User: The target is the C-deglycosylation enzyme beta subunit from an unclassified Novosphingobium.

Target sequence: MLPVERVIAENGLHICADGVRIDVRLPWYRSLPLSTIEIEALSIGGTPIDLTSVRFELEGKRWDFHQLAEQTDAFWFVLDQAQLLVPGQTLEPGSEHEVAVTIALYPPYIPGMRRSNSQKLTLKALEGKVQ

Starting nanobody, numbered sequentially: QVQLVESGGGSVQPGESLRLSCQASGRSISTISMAWYRQAPGKQRELVARIMASGRTRYGDSAWGRFTISRDNTRNTVYLQMTSLNVEDTAVYYCNGEYHDFSDGIKEIYYWGRGTQVTVSS

Predicted starting complex, target first:
Amino acid sequence: MLPVERVIAENGLHICADGVRIDVRLPWYRSLPLSTIEIEALSIGGTPIDLTSVRFELEGKRWDFHQLAEQTDAFWFVLDQAQLLVPGQTLEPGSEHEVAVTIALYPPYIPGMRRSNSQKLTLKALEGKVQ
Amino acid sequence: QVQLVESGGGSVQPGESLRLSCQASGRSISTISMAWYRQAPGKQRELVARIMASGRTRYGDSAWGRFTISRDNTRNTVYLQMTSLNVEDTAVYYCNGEYHDFSDGIKEIYYWGRGTQVTVSS
């Protein structure tokens, strides 16, 4: 599977006290600044999620999606997973859900480029695991 | 089944302002990336401004510093506030939506309005 096709981590759907967490990979060949990353779409069980309520977490730091634009010096390294924090979701432990994510990229070393990379996986809702 | 209807176009003089509106129906824009494009006679259609479902904005070179895109998800409407208009802004302005549909595979669906004419002349 090509790096651009790998958006969602295996076993990446976790139940938390305040919602769910979805582990995501950078779907690119090189590490990128967060300012070049956009989360364009997220769905759980076929239901689109309001992205204004979702937070992006990397290495313990959290942002609303629109705040990523300001993070020119924070990098998402290709081997690190980030988390999408979806509030107010209630999932039954062990249940399976179709999760879909689209991440758009604007690699700064390729002027004018925009690449949207999507993945859809059926994931089991795992209790209490956080990466 | 999604319709985008632009309004607010018209004729103005250089230096004046206009506010364009794009009313969507058939689907909530809260999960759609929305944009304004324009096309002047004899030119290619170009991006003016984009506002993602997340609220993040991007502007084309011609709009930088003069135009502001915004959305009102409760009214299902996207706006383009244009200020300091000049003759080169004369074009048909189109509302656009980009939706990622995961119901059957992975699809990108694009919605286009019919456009609204903006004319800037002295």
């Amino acid at each position: 599977m090509l790096p651009v096709e790998r958006v969602i981590a295996e076993n990446g759907l976790h139940i938390c006290a305040d919602g769910v967490r979805i582990d995501v990979r950078l779907p690119w060949y090189r590490s990128l600044p967060l300012s070049t990353i956009e989360i364009e779409a997220l769905s759980i069980g076929g239901t689109p999620i309001d992205l204004t309520s979702v937070r992006f977490e990397l290495e313990g730091k959290r942002w609303d999606f629109h705040q990523l634009a300001e993070q020119t010096d924070a990098f998402w390294f290709v081997l690190d997973q980030a988390q999408l924090l979806v509030p107010g979701q209630t999932l039954e432990p062990g249940s399976e859900h179709e999760v879909a994510v689209t991440i758009a990229l604007y690699p700064p070393y390729i002027p004018g480029m925009r690449r949207s990379n999507s993945q859809k996986l059926t994931l089991k809702a795992l209790e209490g695991k956080v990466q | 089944q999604v319709q985008l209807v632009e309004s607010g176009g018209g004729s103005v003089q250089p230096g004046e302002s206009l506010r364009l509106s794009c009313q969507a129906s058939g689907r909530s824009i809260s999960t759609i990336s929305m944009a304004w494009y324009r096309q002047a006679p004899g030119k290619q259609r170009e991006l003016v401004a984009r506002i993602m479902a997340s609220g993040r904005t991007r502007y084309g070179d011609s709009a930088w510093g003069r135009f502001t895109i915004s959305r009102d998800n409760t009214r299902n409407t996207v706006y383009l506030q244009m200020t300091s208009l000049n003759v080169e802004d004369t074009a048909v302005y189109y509302c656009n939506g980009e939706y990622h549909d995961f119901s059957d595979g992975i699809k990108e669906i694009y919605y286009w309005g019919r456009g609204t004419q903006v004319t800037v002349s002295s």

Expert: All structures and binding changes here are predictions, not measurements.

User: What does changing the binder's isoleucine 106 to asparagine do?

Expert: Ile106, in CDR3, rests against the target's Ser118, Gln119 and Lys120. Predicted affinity decreases, so the starting design remains the current lead. No reliable pose emerges, but a polar amide may be a poor replacement for nonpolar packing along this strand.

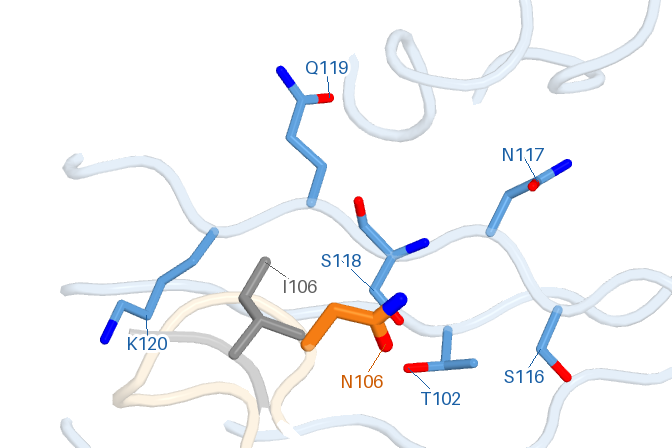
Isoleucine 106 to asparagine, overlaid on the earlier pose, with the old side chain gray, the new one orange and target residues, including Ser118, Gln119 and Lys120, blue. In every panel, a dashed line is a polar contact in that particular model; a bond that most other predictions lack is treated as absent in the text.

User: And glutamate 98 to arginine?

Expert: Glu98, in CDR3, forms a salt bridge with the target's Arg114 but lies near its negatively charged Glu40. This variant is a better predicted binder and becomes the current lead. Arg98 pairs with Glu40 and touches Arg114 despite their like charges. The binder's Glu108 now bridges to Arg114, though it also nears Glu40. Pairing with both target charges probably explains the gain.

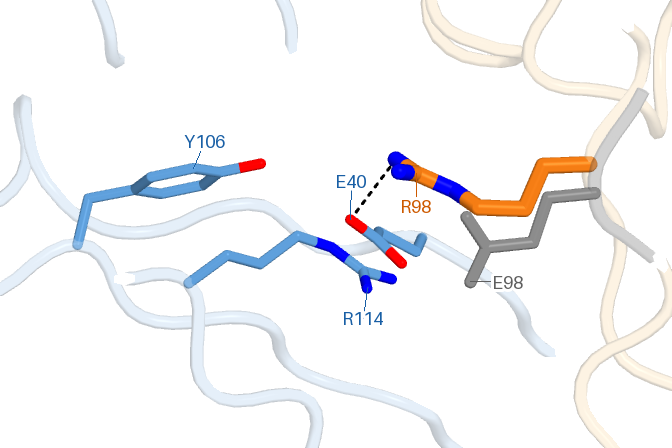
Glutamate 98 to arginine, with target Glu40 and Arg114.

User: What about histidine 100 to aspartate?

Expert: His100, in CDR3, lies against the target's Glu40, Ala41 and Thr102. The substitution is predicted to weaken binding greatly. The variant cannot be placed with confidence, possibly because Glu40 repels the added negative charge.

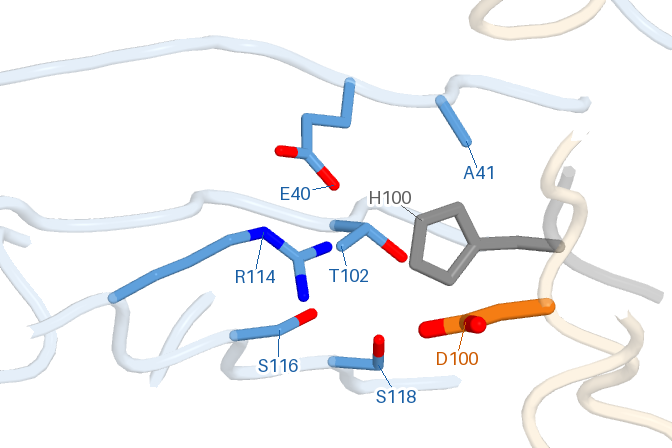
Histidine 100 to aspartate, overlaid on the earlier pose, with target Glu40, Ala41 and Thr102.

User: Arginine 58 to tyrosine?

Expert: Arg58, in CDR2, makes a salt bridge with the target's Glu38 and touches its Tyr106. Predicted affinity decreases sharply. There is no dependable pose, but this design may rely on the charge pair that tyrosine removes.

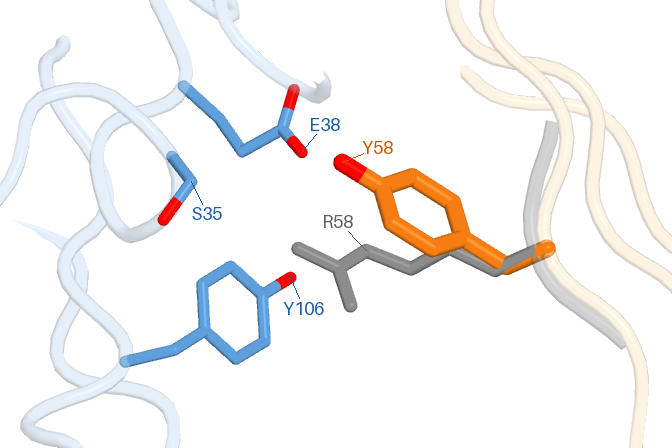
Arginine 58 to tyrosine, overlaid on the earlier pose, with target Glu38 and Tyr106.

User: How does arginine 56 to glutamate fare?

Expert: Arg56, in CDR2, hydrogen-bonds to the target's backbone at Ser35 and Ile37, pairs with Glu38 and touches His66 and Ala69. The variant is a far poorer predicted binder, with no trustworthy pose. Glutamate cannot donate those hydrogen bonds and probably repels Glu38.

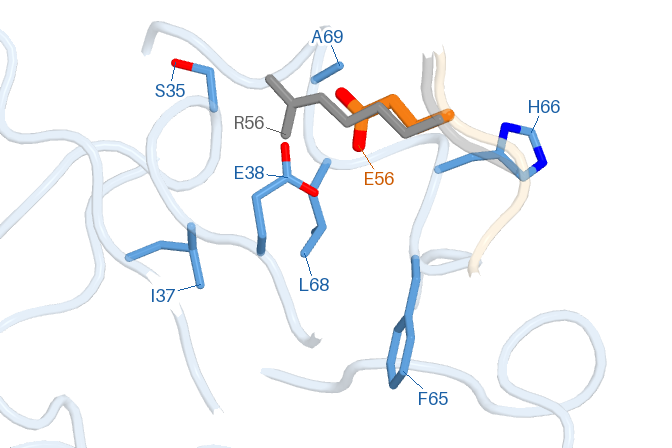
Arginine 56 to glutamate, overlaid on the earlier pose, with target Ser35, Ile37 and Glu38.

User: And serine 54 to valine?

Expert: Ser54, in CDR2, sits against the target's Phe65. Valine is expected to hurt binding. It keeps that contact and adds the target's Leu51 and Thr52, so the contacts alone do not explain the loss.

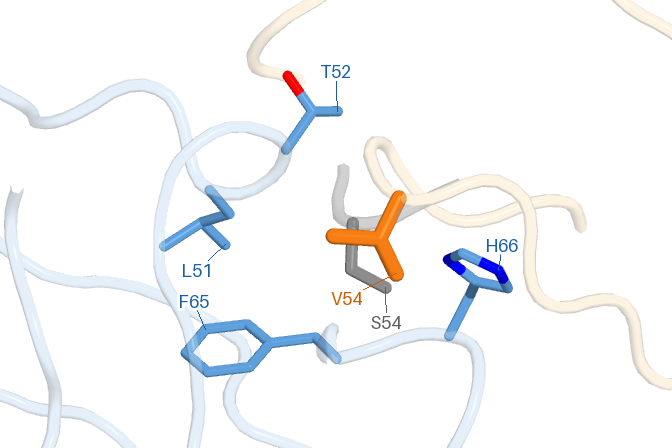
Serine 54 to valine, with target Leu51, Thr52 and Phe65.

User: Phenylalanine 102 to methionine?

Expert: Phe102, in CDR3, covers the target's Ala41 and Ala100 and makes a backbone hydrogen bond to Lys120. Predicted affinity decreases steeply, and the new contacts are uncertain. A rigid, flat ring may cover these small alanines better than a flexible chain does.

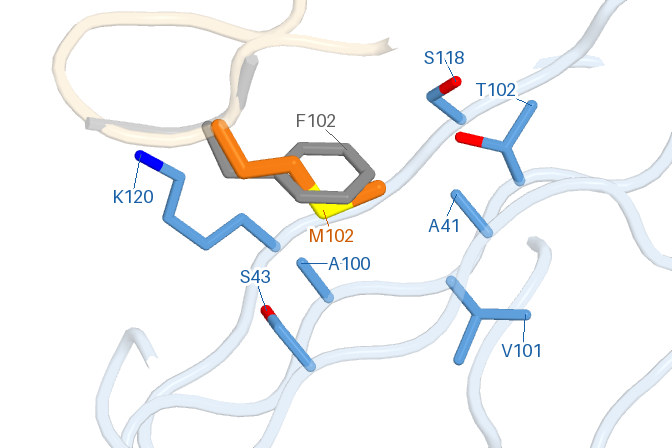
Phenylalanine 102 to methionine, with target Ala41, Ala100 and Lys120.

User: What about arginine 58 to glycine?

Expert: Arg58 still engages the target's Glu38 and Tyr106. Glycine is expected to hurt binding badly. No convincing pose results, plausibly because removing the side chain forfeits both the salt bridge and the packing.

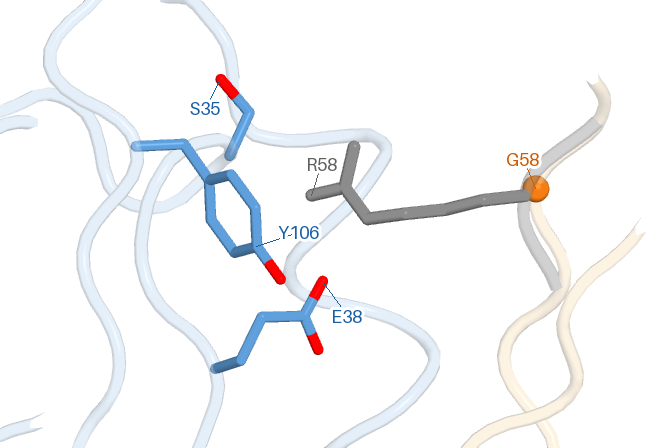
Arginine 58 to glycine, overlaid on the earlier pose, with target Glu38 and Tyr106.

User: And threonine 31 to phenylalanine?

Expert: Thr31, in CDR1, only grazes the target's Pro48. Predicted affinity increases greatly, and Phe31 joins Arg98 in the current lead. The ring lies against the target's Pro48 and Ile49, probably burying a nonpolar patch that threonine hardly reaches.

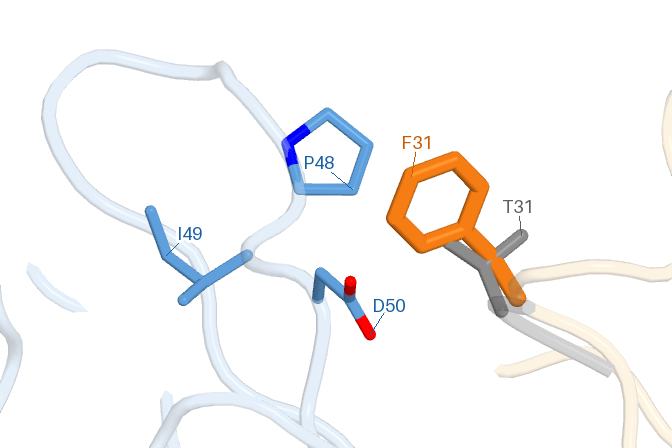
Threonine 31 to phenylalanine, with target Pro48 and Ile49.

User: Methionine 52 to serine?

Expert: Met52, in CDR2, leans on the target's Glu38. The substitution is predicted to strengthen binding and is carried forward. Ser52 hydrogen-bonds to Glu38, suggesting that a polar donor suits this carboxylate better than a nonpolar chain. Elsewhere, the binder's Glu108 gains a hydrogen bond to the target's Ser116, while its Arg56 loses the salt bridge with Glu38.

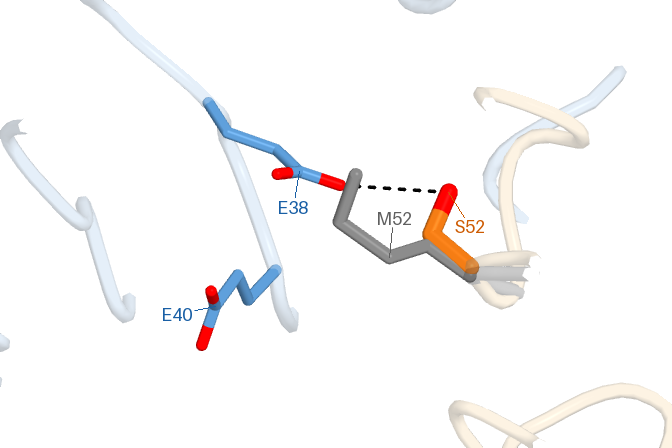
Methionine 52 to serine, with target Glu38 and Glu40.

User: What does arginine 58 to tyrosine do in this lead?

Expert: Arg58 retains its salt bridge to the target's Glu38 and its contact with Tyr106. This time predicted affinity is about unchanged, and arginine stays. Tyr58 touches both residues and hydrogen-bonds to Glu38, while the binder's Glu108 loses its bond to target Ser116. The earlier, costly attempt lacks both Phe31 and Ser52, so either or both may make the binder more tolerant.

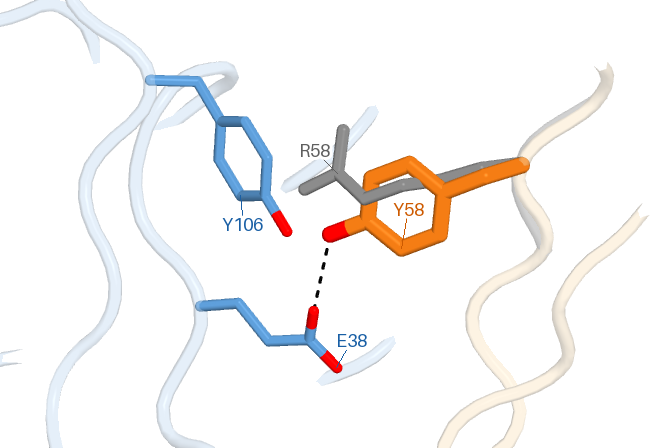
Arginine 58 to tyrosine, with target Glu38 and Tyr106.

User: How about alanine 53 to glutamate?

Expert: Ala53, in CDR2, just brushes the target's Leu51 and Thr52. The variant is a comparable predicted binder and is not kept. Glu53 meets the target's Glu40 and Leu51, but repulsion from nearby Glu38 may offset the added contact.

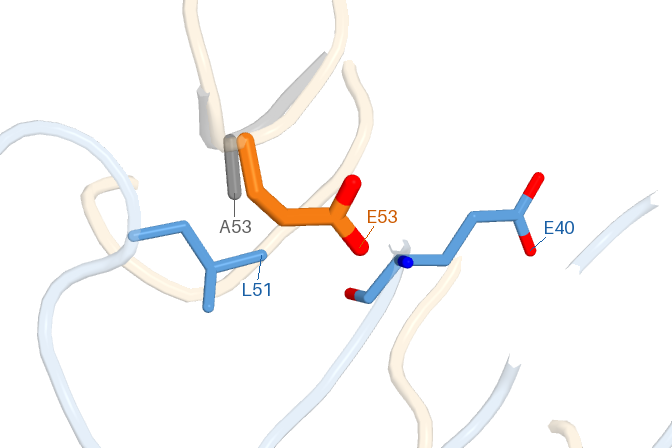
Alanine 53 to glutamate, with target Glu40 and Leu51.

User: And alanine 53 to leucine?

Expert: Starting from the same light contact with the target's Leu51 and Thr52, predicted affinity decreases sharply. Leu53 rests on Leu51, which does not explain the loss. Since glutamate is tolerated, size alone is an unlikely cause.

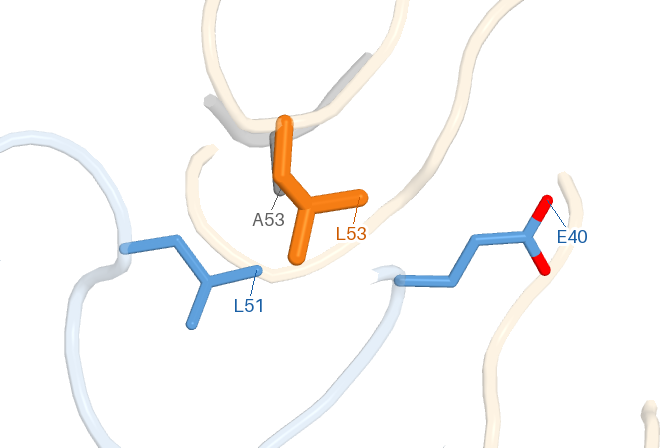
Alanine 53 to leucine, with target Glu40 and Leu51.

User: Arginine 58 to glutamine?

Expert: Arg58 pairs with the target's Glu38 and lies against Tyr106. Glutamine makes a poorer predicted binder. It only skims Tyr106 and, unlike tyrosine in this lead, makes no bond to Glu38, which may account for the difference.

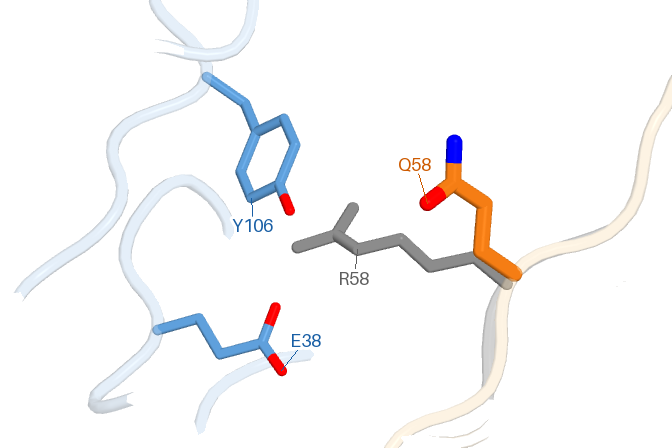
Arginine 58 to glutamine, with target Glu38 and Tyr106.

User: What about histidine 100 to lysine?

Expert: His100 hydrogen-bonds to the target's Glu40 and touches Ala41 and Thr102. Predicted binding holds roughly steady, so histidine stays. Lys100 keeps the latter two contacts and hydrogen-bonds to the target's Ser116, but approaches positively charged Arg114. The binder's Ile106 loses contact with target Lys120, and its Glu108 loses the bond to Ser116. Gains and losses seem to cancel.

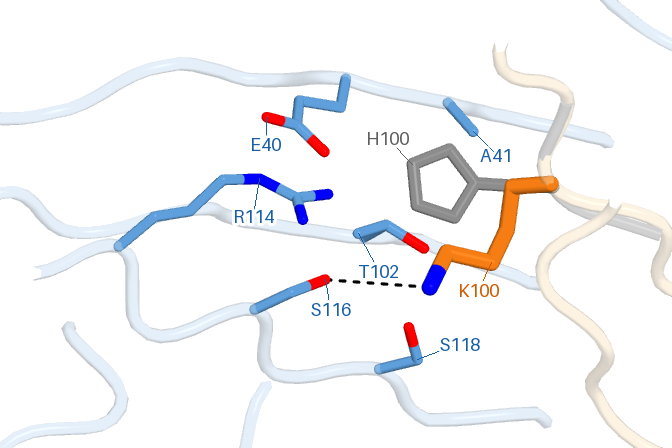
Histidine 100 to lysine, with target Glu40, Arg114 and Ser116.

User: And serine 52 to glutamine?

Expert: Ser52 hydrogen-bonds to the target's Glu38. The substitution is expected neither to help nor to hurt, leaving the current lead in place. Gln52 bonds to both Glu38 and Glu40, and the binder's Arg56 regains its salt bridge. Hydrogen bonding to Glu38 may matter more here than side-chain length.

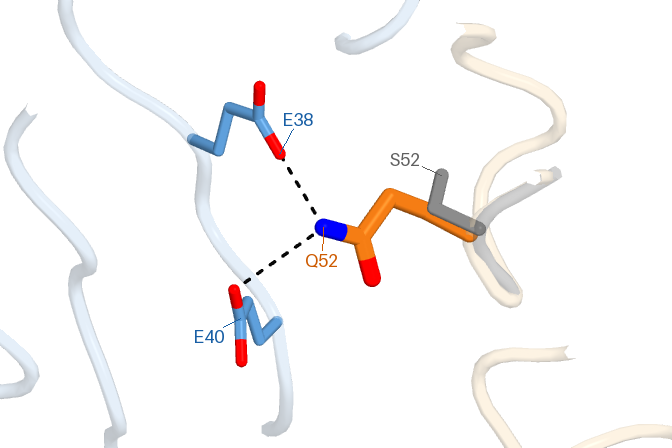
Serine 52 to glutamine, with target Glu38 and Glu40.

User: Which design is best overall, and what does this target want?

Expert: The best combines threonine 31 to phenylalanine, methionine 52 to serine and glutamate 98 to arginine, and is a far better predicted binder than the start.

Its sequence: QVQLVESGGGSVQPGESLRLSCQASGRSISFISMAWYRQAPGKQRELVARISASGRTRYGDSAWGRFTISRDNTRNTVYLQMTSLNVEDTAVYYCNGRYHDFSDGIKEIYYWGRGTQVTVSS

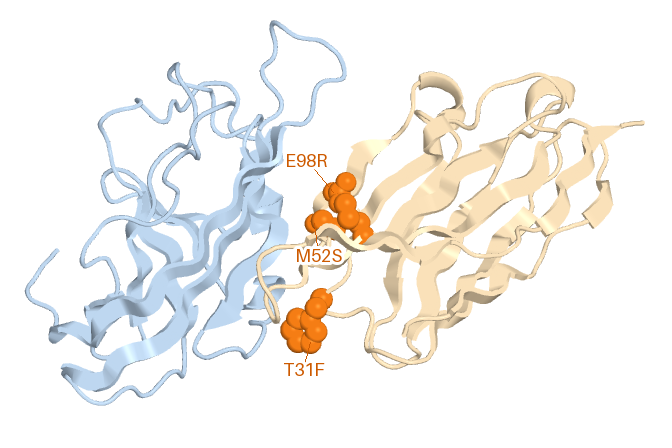
The final complex, with the target pale blue, the binder pale orange and side chains that differ from the start as orange spheres.

The predictions favor positive charges and hydrogen-bond donors facing the target's Glu38 and Glu40. On the binder, that means Arg98, serine or glutamine at 52, histidine or lysine at 100, and Arg56, which also reaches the target's backbone. Arginine is the safest choice at 58, with tyrosine matching it only in the later lead.

Around this polar core, they favor nonpolar packing: binder Phe31 on target Pro48 and Ile49, Phe102 over target Ala41 and Ala100, and Ile106 along target Ser118 to Lys120.

They argue against acidic residues at binder positions 56 and 100, glycine or glutamine at 58, methionine at 102 and asparagine at 106. Extra hydrophobic bulk is not a general remedy, since leucine at 53 and valine at 54 both lower predicted affinity despite touching the target.